User: Which surface of this bacterial Asp/Glu/hydantoin racemase does the 82-residue minibinder cover?

Target: MKTVVAVYTGQGLDEMVKKAFAQHLPNQRLVNIIDDSLIYDVVKAGEVTASVKKRLLQYYQHAVDMGADAILNTCSSVGEVADIARALIDTPIIKIDEQMAQEAVEHYQTIGVLATLPTTLQPTMRLIERQAANSGRKVQLIDGLAEGAYAALVSGRPEEHDRLLLATARHVAQKADVLVLAQGSMARMEDTLSQETGRPVLSSPVRGIQELKRVVTEGKRRR

Starting binder: MEKIIIRSAEDIRRALDILREHKDDDDFARVLIERNDGKTHVLNALVNPKDEFVFWPPEGEEAAEYKTREAAFEFLLAVLEG

The predicted pose of the binder on its target:
Amino acid sequence: MKTVVAVYTGQGLDEMVKKAFAQHLPNQRLVNIIDDSLIYDVVKAGEVTASVKKRLLQYYQHAVDMGADAILNTCSSVGEVADIARALIDTPIIKIDEQMAQEAVEHYQTIGVLATLPTTLQPTMRLIERQAANSGRKVQLIDGLAEGAYAALVSGRPEEHDRLLLATARHVAQKADVLVLAQGSMARMEDTLSQETGRPVLSSPVRGIQELKRVVTEGKRRR
Amino acid sequence: MEKIIIRSAEDIRRALDILREHKDDDDFARVLIERNDGKTHVLNALVNPKDEFVFWPPEGEEAAEYKTREAAFEFLLAVLEG
Repeated sequence: MKTVVAVYTGQGLDEMVKKAFAQHLPNQRLVNIIDDSLIYDVVKAGEVTASVKKRLLQYYQHAVDMGADAILNTCSSVGEVADIARALIDTPIIKIDEQMAQEAVEHYQTIGVLATLPTTLQPTMRLIERQAANSGRKVQLIDGLAEGAYAALVSGRPEEHDRLLLATARHVAQKADVLVLAQGSMARMEDTLSQETGRPVLSSPVRGIQELKRVVTEGKRRR
Repeated sequence: MEKIIIRSAEDIRRALDILREHKDDDDFARVLIERNDGKTHVLNALVNPKDEFVFWPPEGEEAAEYKTREAAFEFLLAVLEG
């Protein structure tokens, strides 16, 4: 039995990760480290501060001390901290959105990034740019911000959220070869958006868990 | 600053004033949006160092940022009127 420790900067993704983990890694142990003060600190400062970075590194070390065979980073906004940690910690660190970004870069040139918030759009665009640079590829990113969708969601109007997201997806699909869903919560719409736009649509949670499975069952991660 | 209750557009204006006045505090406000249908929506809120209004649900890793008072007003009105 292998142990995976997932690290969260807030609440909201843990149920989705738990479900995907149980489906793909049913014989393995999942442990969650959730520090919901981290989103506040980042929001208040307007950036990922040295204090936030230090706390995250400590949580990765706590995961090692617990006997983690792999660590899952679940928050895109702190993905660069995971990059720093990979240089210091031998335990594999998997970023839940990295395989989505890698697949986009490997197979497509013009990538539409769908989001409901600029604060999730920008980290996802940076991740894709990093994967492109690491692979020696040039890609074009198209801003797919679905304005009004976040307000609809937080006001209890999920059907309006979905309608606005689809409208944005249709517009972006006119220019993009592929659509990438910047927020893991959008994964439930992957098939609908693909069907309605005629474009491939990529989401992170399952792809990240599948990479986690490969690393845990095959030993060391392939670079 | 603990709670701000919004039941109307005028409450939204007051809330935005309060948030701006407390920009430099080491805390955030809890904004309770009480709709006529009996539902209450809860958001954390602050003004960041860039003078942007920021809102996020208590159980979430994602935050909405608005550069202008007008955009923040329209966001809160959309939540109130749902």

Expert: It covers two helical patches and nearby loops. The binder's Phe28, Leu46, Val54 and Trp56 gather around the target helix bearing Tyr40, Val43 and Lys44. Binder His41, Phe75 and Val79 meet the target helix spanning Tyr150 to Ser155. An acidic binder loop reaches the target's Thr9, Gln11, Leu117 and Gln183. Every structure here, like every gain, loss or tie, is computed rather than measured.

User: What does the binder mutation Glu62Asp do?

Expert: It gives a poorer predicted binder, so the starting design remains the incumbent, the best so far. In the acidic loop, Glu62 lies against target Leu117 and Gln183 and hydrogen-bonds to the latter. Aspartate keeps the charge but is one carbon shorter. It retains Leu117 and bonds to target Thr120 instead of Gln183, while binder Leu46 loses target Tyr40. The shorter reach may explain the setback.

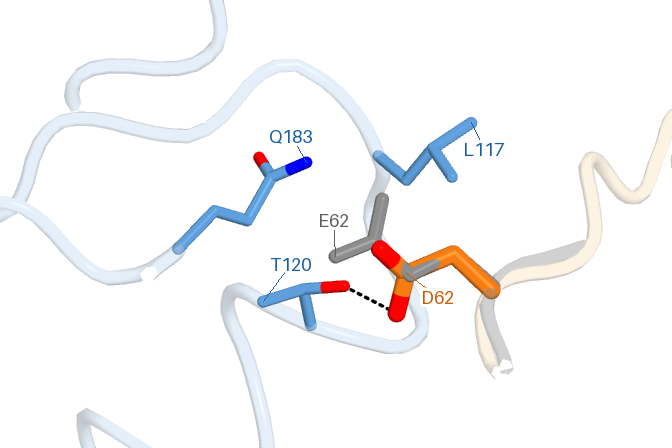
Glu62Asp, with the old side chain gray, the new one orange, and target Leu117, Thr120 and Gln183 blue. Only one of the repeated predictions is pictured each time, with dashes for its possible hydrogen bonds; some don't hold up in repeat predictions, and the text doesn't count them.

User: And Asp25Tyr?

Expert: The modelled interface is about as good as before, and the incumbent stays. This loop aspartate only grazes target Lys44, and the tyrosine ring finds no lasting partner. Binder Arg35 loses its hydrogen bond to the target's Ser155 backbone, at little apparent cost.

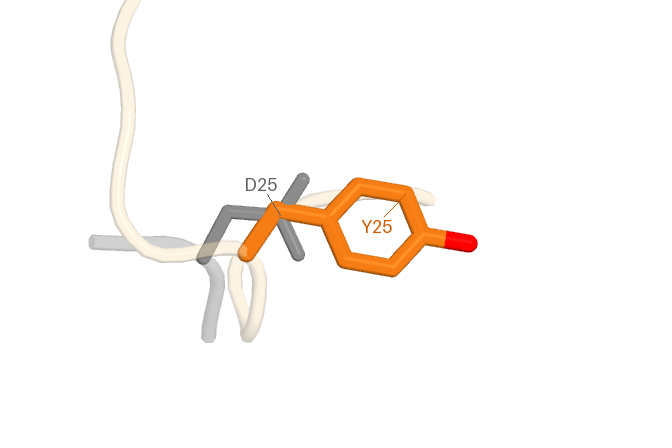
Asp25Tyr, with no target residue near enough to draw.

User: How does Asp27Glu + Leu46Gly + Phe75Ser fare?

Expert: This candidate is a far poorer predicted binder and is dropped. Leu46, on the third strand, normally rests against target Tyr40, Val43 and Lys44, while Phe75, on the second helix, covers target Tyr150, Ala151 and Val154. Loop residue Asp27 hardly reaches the target. Glycine and serine plausibly strip hydrophobic contact from both patches, but the candidate cannot be placed reliably, and no single mutation can be blamed.

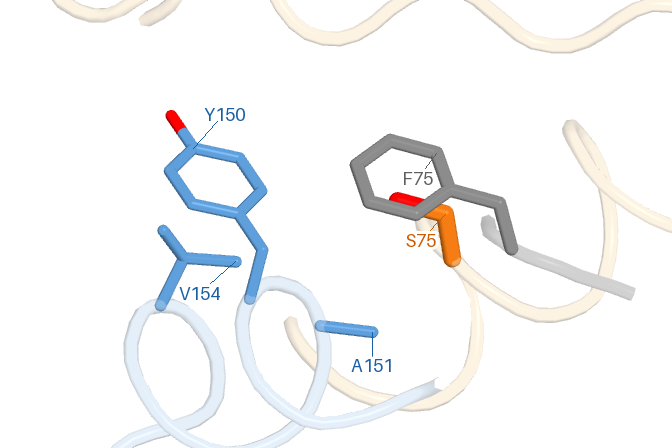
Phe75Ser beside target Tyr150, Ala151 and Val154.

User: What about Leu46Met + Glu59Tyr + Ala64Pro?

Expert: The modelled interface deteriorates sharply, and none is kept. In the incumbent, Leu46 meets the target's Tyr40 helix, loop residue Glu59 touches target Gln11, and Ala64, on the fifth strand, touches target Tyr150. Proline lacks a backbone amide hydrogen and could disrupt that strand, but with no trustworthy pose, the flexible methionine and bulky tyrosine remain suspects too.

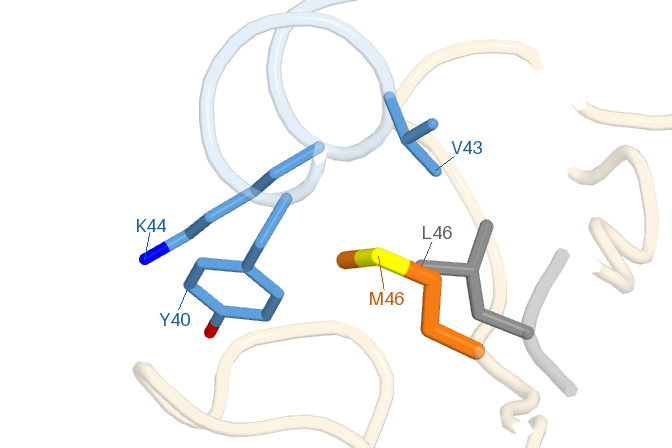
Leu46Met with target Tyr40, Val43 and Lys44.

User: What happens with Asn48Val?

Expert: Predicted binding is much poorer, so asparagine stays. It sits on the third strand and just brushes target Val43 and Lys44. With the branched, nonpolar valine, no dependable binding arrangement emerges. Such light contacts do not explain so large a loss.

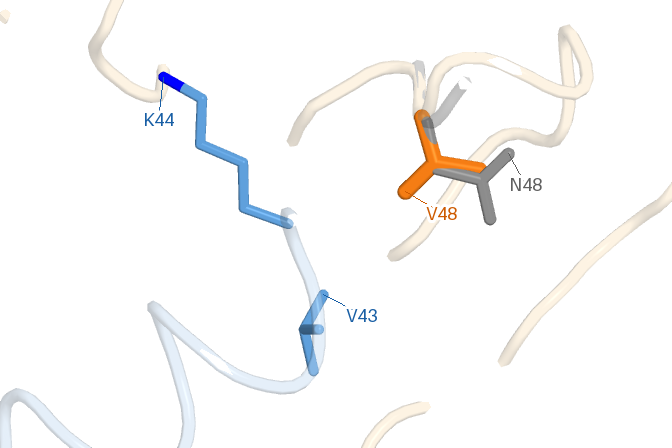
Asn48Val near target Val43 and Lys44.

User: And His22Arg?

Expert: The modelled interface improves, making this the incumbent. Neither side chain at this first-helix position holds a steady contact with the target. Elsewhere, binder Leu43 gains target Val154, and binder Val79 gains target Ala151, while hydrogen bonds from binder Arg35 to target Ser155 and binder Gly60 to target Gln11 disappear. The benefit seems indirect, perhaps a shift toward more hydrophobic packing.

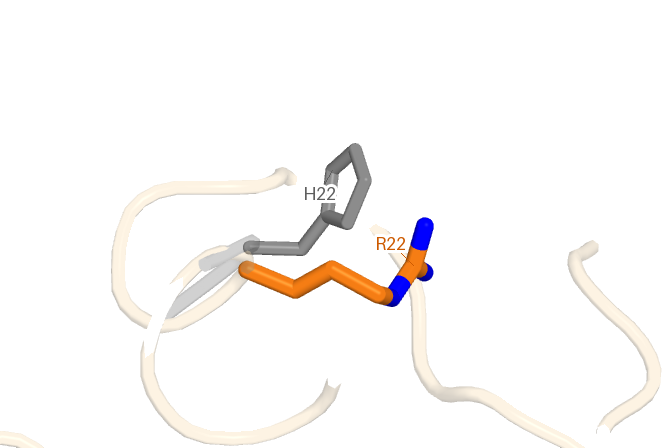
His22Arg, with no target residue close enough to show.

User: How about Ala63Val?

Expert: Predicted binding is essentially unchanged, and alanine is retained. Both residues hydrogen-bond through the loop backbone to target Thr119, and valine also reaches target Ile39 and Val43. However, contacts around target Val154 and Ser155 reshuffle, with binder Leu43 losing its hold. The gains and losses may cancel.

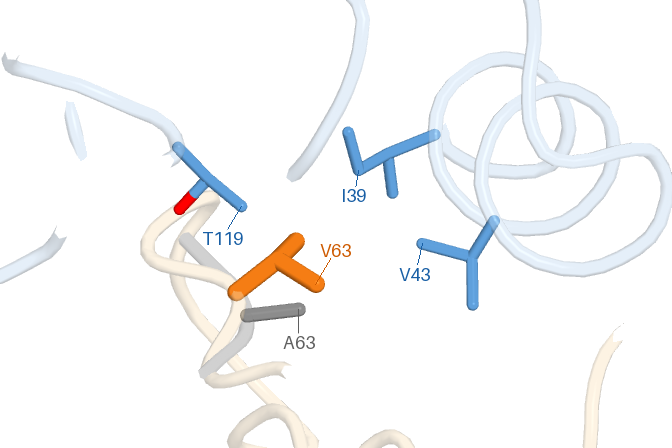
Ala63Val among target Ile39, Val43 and Thr119.

User: What comes of Asp27Phe + Leu43Ile + Val79Gln?

Expert: A far poorer predicted binder results, leaving the incumbent in place. Beforehand, Asp27 skims target Tyr40, third-strand Leu43 meets target Val154, and second-helix Val79 meets target Ala151 and Ser155. Altered branching and a polar glutamine could spoil that compact patch, though the candidate has no reliable pose and the mutations' effects cannot be separated.

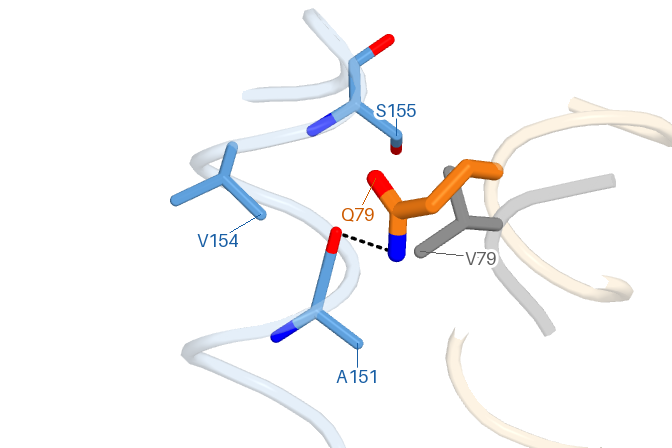
Val79Gln facing target Ala151, Val154 and Ser155.

User: And Asn48Trp?

Expert: The modelled interface deteriorates severely, and the mutation is discarded. In the incumbent, Asn48 lies against target Gly46, just past the helix. Tryptophan may be too bulky there, but its placement is uncertain, and size alone would not account for the loss with valine.

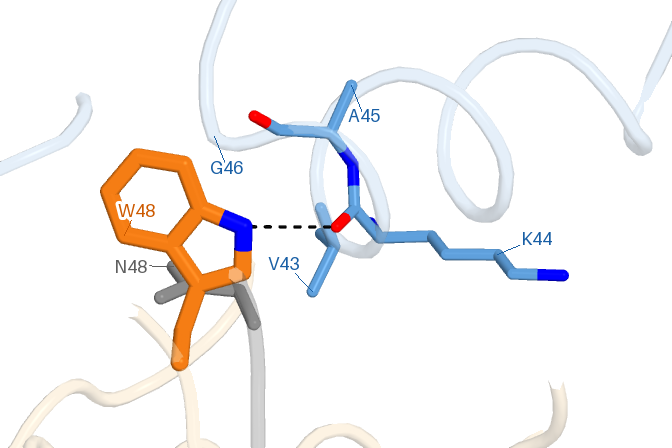
Asn48Trp with target Val43, Lys44, Ala45 and Gly46.

User: What does Pro49Lys do?

Expert: It makes a better predicted binder and joins His22Arg in the incumbent. This loop position keeps its contact with target Ala45 and adds a backbone-to-backbone hydrogen bond with target Lys44. Binder Lys23 and Asn48 also engage that lysine, and binder Lys50 meets target Gly46. Replacing proline frees the backbone and supplies an amide hydrogen, which may matter more than the new charge.

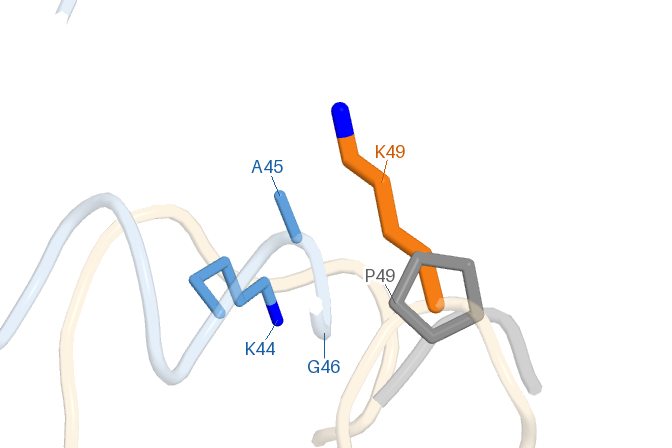
Pro49Lys alongside target Lys44, Ala45 and Gly46.

User: How does Val79Leu compare?

Expert: The modelled interface deteriorates, so valine stays. Valine here touches target Ser155, whereas the longer leucine meets target Ala151 and Val154. Binder His41 also loses its hydrogen bond to the target's Val154 backbone, suggesting that the added bulk displaces a useful neighbour.

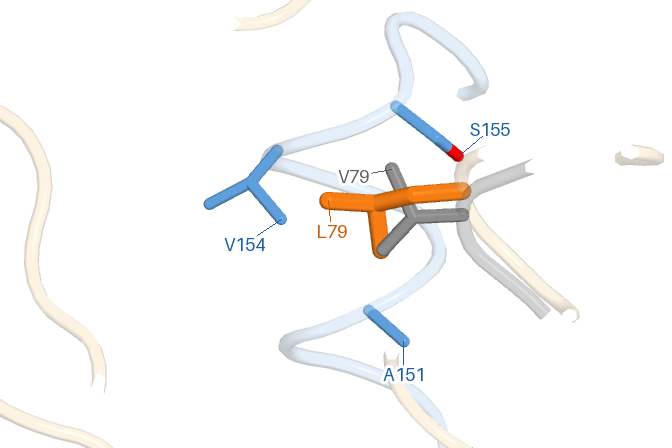
Val79Leu against target Ala151, Val154 and Ser155.

User: And Asn48His?

Expert: This is a much poorer predicted binder and is set aside. Histidine keeps the contact with target Lys44 and adds target Gly46, but binder Lys49 loses its backbone bond to the former, and binder Lys50 loses the latter. With valine and tryptophan also faring badly, asparagine's small polar side chain may be supporting the shape of the adjoining loop.

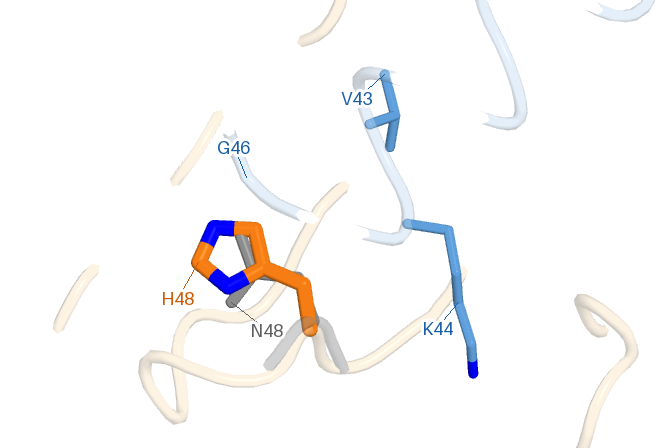
Asn48His beside target Val43, Lys44 and Gly46.

User: What about His41Asn?

Expert: Predicted binding is poorer, and histidine remains. From the third strand, it hydrogen-bonds to the backbone of target Val154 and Ser155. Asparagine still touches Ser155 but bonds only to Val154. Binder Arg35 picks up the Ser155 bond, while binder Gly82 loses its bond to target Arg157. The smaller amide seems an incomplete substitute for the ring.

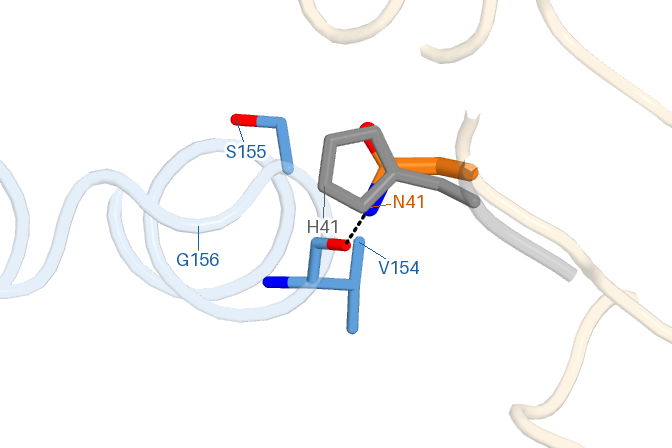
His41Asn near target Val154, Ser155 and Gly156.

User: How does Lys3Glu + Glu62Asp + Glu65Gln turn out?

Expert: The modelled interface improves, and all three enter the incumbent. Position 3, on the first strand, has no stable target contact with either charge. Position 65, on the fifth strand, touches target Thr119 before and after. Asp62 exchanges target Gln183 for Thr120 and preserves a backbone bond to target Tyr150, while binder Pro57 gains target Val154. Glu62Asp alone is unfavourable in the starting design, so its companions or the earlier mutations may make the difference. The contacts do not settle which.

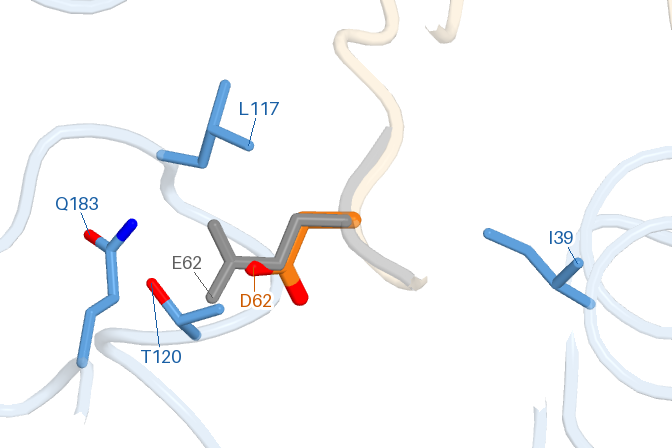
Glu62Asp with target Ile39, Leu117, Thr120 and Gln183.

User: And Asp26Leu + His41Asn + Gly82Asp?

Expert: The candidate is a far poorer predicted binder and goes no further. In the incumbent, the Asp26 loop backbone bonds to target Tyr40, His41 bonds to target Ser155, and terminal Gly82 grazes target Arg157. The new contacts cannot be modelled with confidence. His41Asn is unfavourable alone and may contribute, but so could removing one negative charge and adding another.

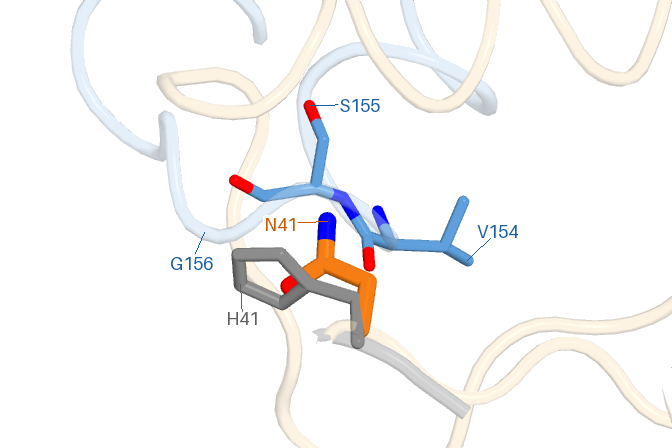
His41Asn laid onto the earlier design's pose, with target Val154, Ser155 and Gly156.

User: What is the effect of His41Phe?

Expert: The modelled interface deteriorates, and the incumbent holds. Phenylalanine rests on target Ser155 and Gly156 but cannot make histidine's hydrogen bond. Binder Ala78 and Val79 lose target Arg157 and Ala151 respectively, although binder Val47 gains a backbone bond to target Lys44. Together with the asparagine result, this suggests that the position needs both a ring and hydrogen bonding.

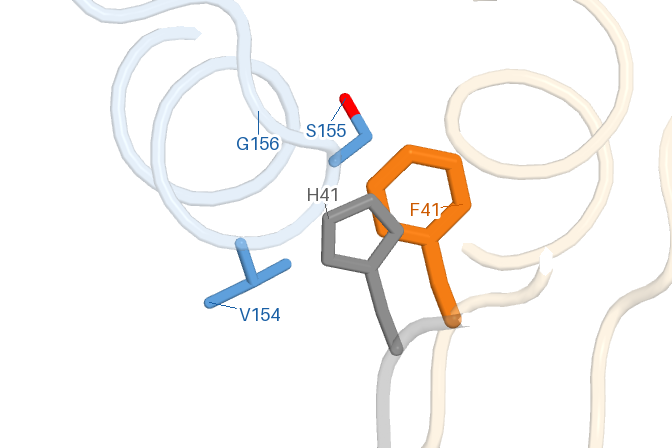
His41Phe next to target Val154, Ser155 and Gly156.

User: How about Asp26Gly + Leu43Met + Leu46Met?

Expert: Predicted binding is much poorer, so none carries forward. Gly26 keeps the backbone bond to target Tyr40 and adds one to target Lys44. Met43 only skims target Tyr150 and Val154, where leucine sits against Val154, and Met46 retains target Lys44 but loses Tyr40 and Val43. Binder Lys23 and Asp25 also lose their bonds to that lysine. New hydrogen bonds apparently cannot offset the looser packing, though each mutation's share is unknown.

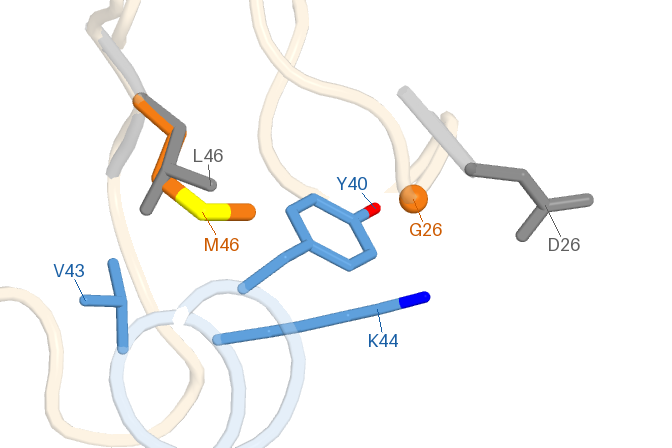
Leu46Met and Asp26Gly around target Tyr40, Val43 and Lys44.

User: And Leu46Trp?

Expert: The modelled interface deteriorates greatly, and leucine stays. Tryptophan holds target Val43 and Lys44 but loses Tyr40. Binder Lys23 and Asp25 lose their backbone bonds to target Lys44, and binder Asp26 switches from target Tyr40 to Lys44. The large ring probably pushes that loop out of position.

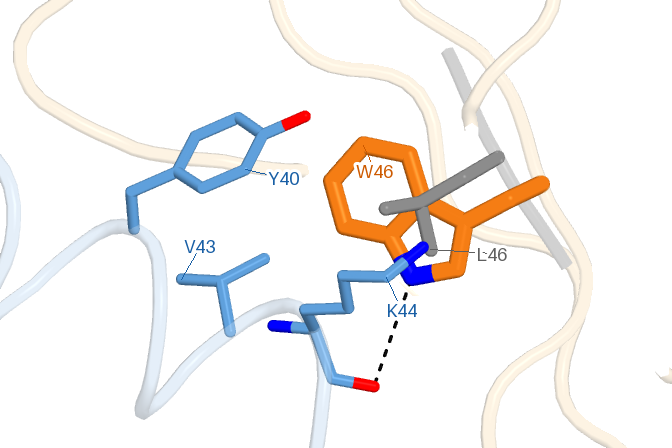
Leu46Trp beside target Tyr40, Val43 and Lys44.

User: Which design is best overall?

Expert: The one carrying Lys3Glu + His22Arg + Pro49Lys + Glu62Asp + Glu65Gln. It is a far better predicted binder than the start, with a confidently modelled interface.

Its sequence: MEEIIIRSAEDIRRALDILRERKDDDDFARVLIERNDGKTHVLNALVNKKDEFVFWPPEGEDAAQYKTREAAFEFLLAVLEG

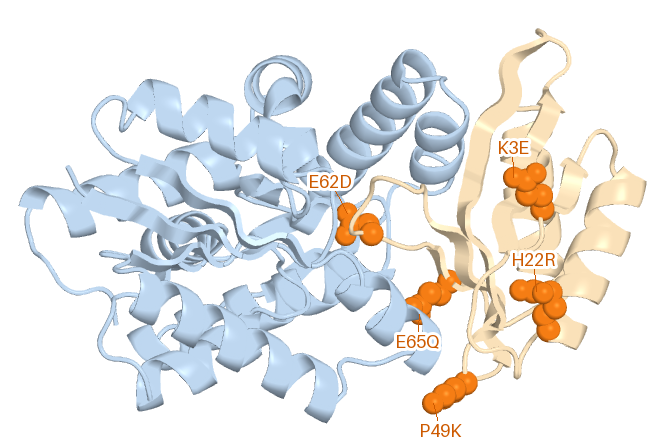
The whole final complex, with the target pale blue, the binder pale orange, and side chains that differ from the start as orange spheres.

User: What does this target want from a binder?

Expert: The predictions favour closely fitted hydrophobic side chains on both helical patches. The target's Tyr40 and Val43 patch takes binder Phe28, Leu46, Val54 and Trp56. The patch from target Tyr150 to Ser155 takes binder Leu43, Pro57, Ala64, Phe75 and Val79, with His41 supplying a ring that hydrogen-bonds to the target backbone.

Around these, they favour loops whose backbones can bond to target Tyr40 and Lys44, with asparagine at binder position 48 and lysine rather than proline at 49. In the binder's acidic loop, Glu61 holds target Thr9 and Gly10, and Ala63 bonds to target Thr119, while the better length at position 62 appears to depend on context. Positions outside the interface, such as binder 22, can also help.

They argue against extra bulk at binder positions 46 and 79, against replacing His41 or Asn48, and against changing several packing residues at once. An added contact may be worth little if it costs a neighbour its packing or hydrogen bond.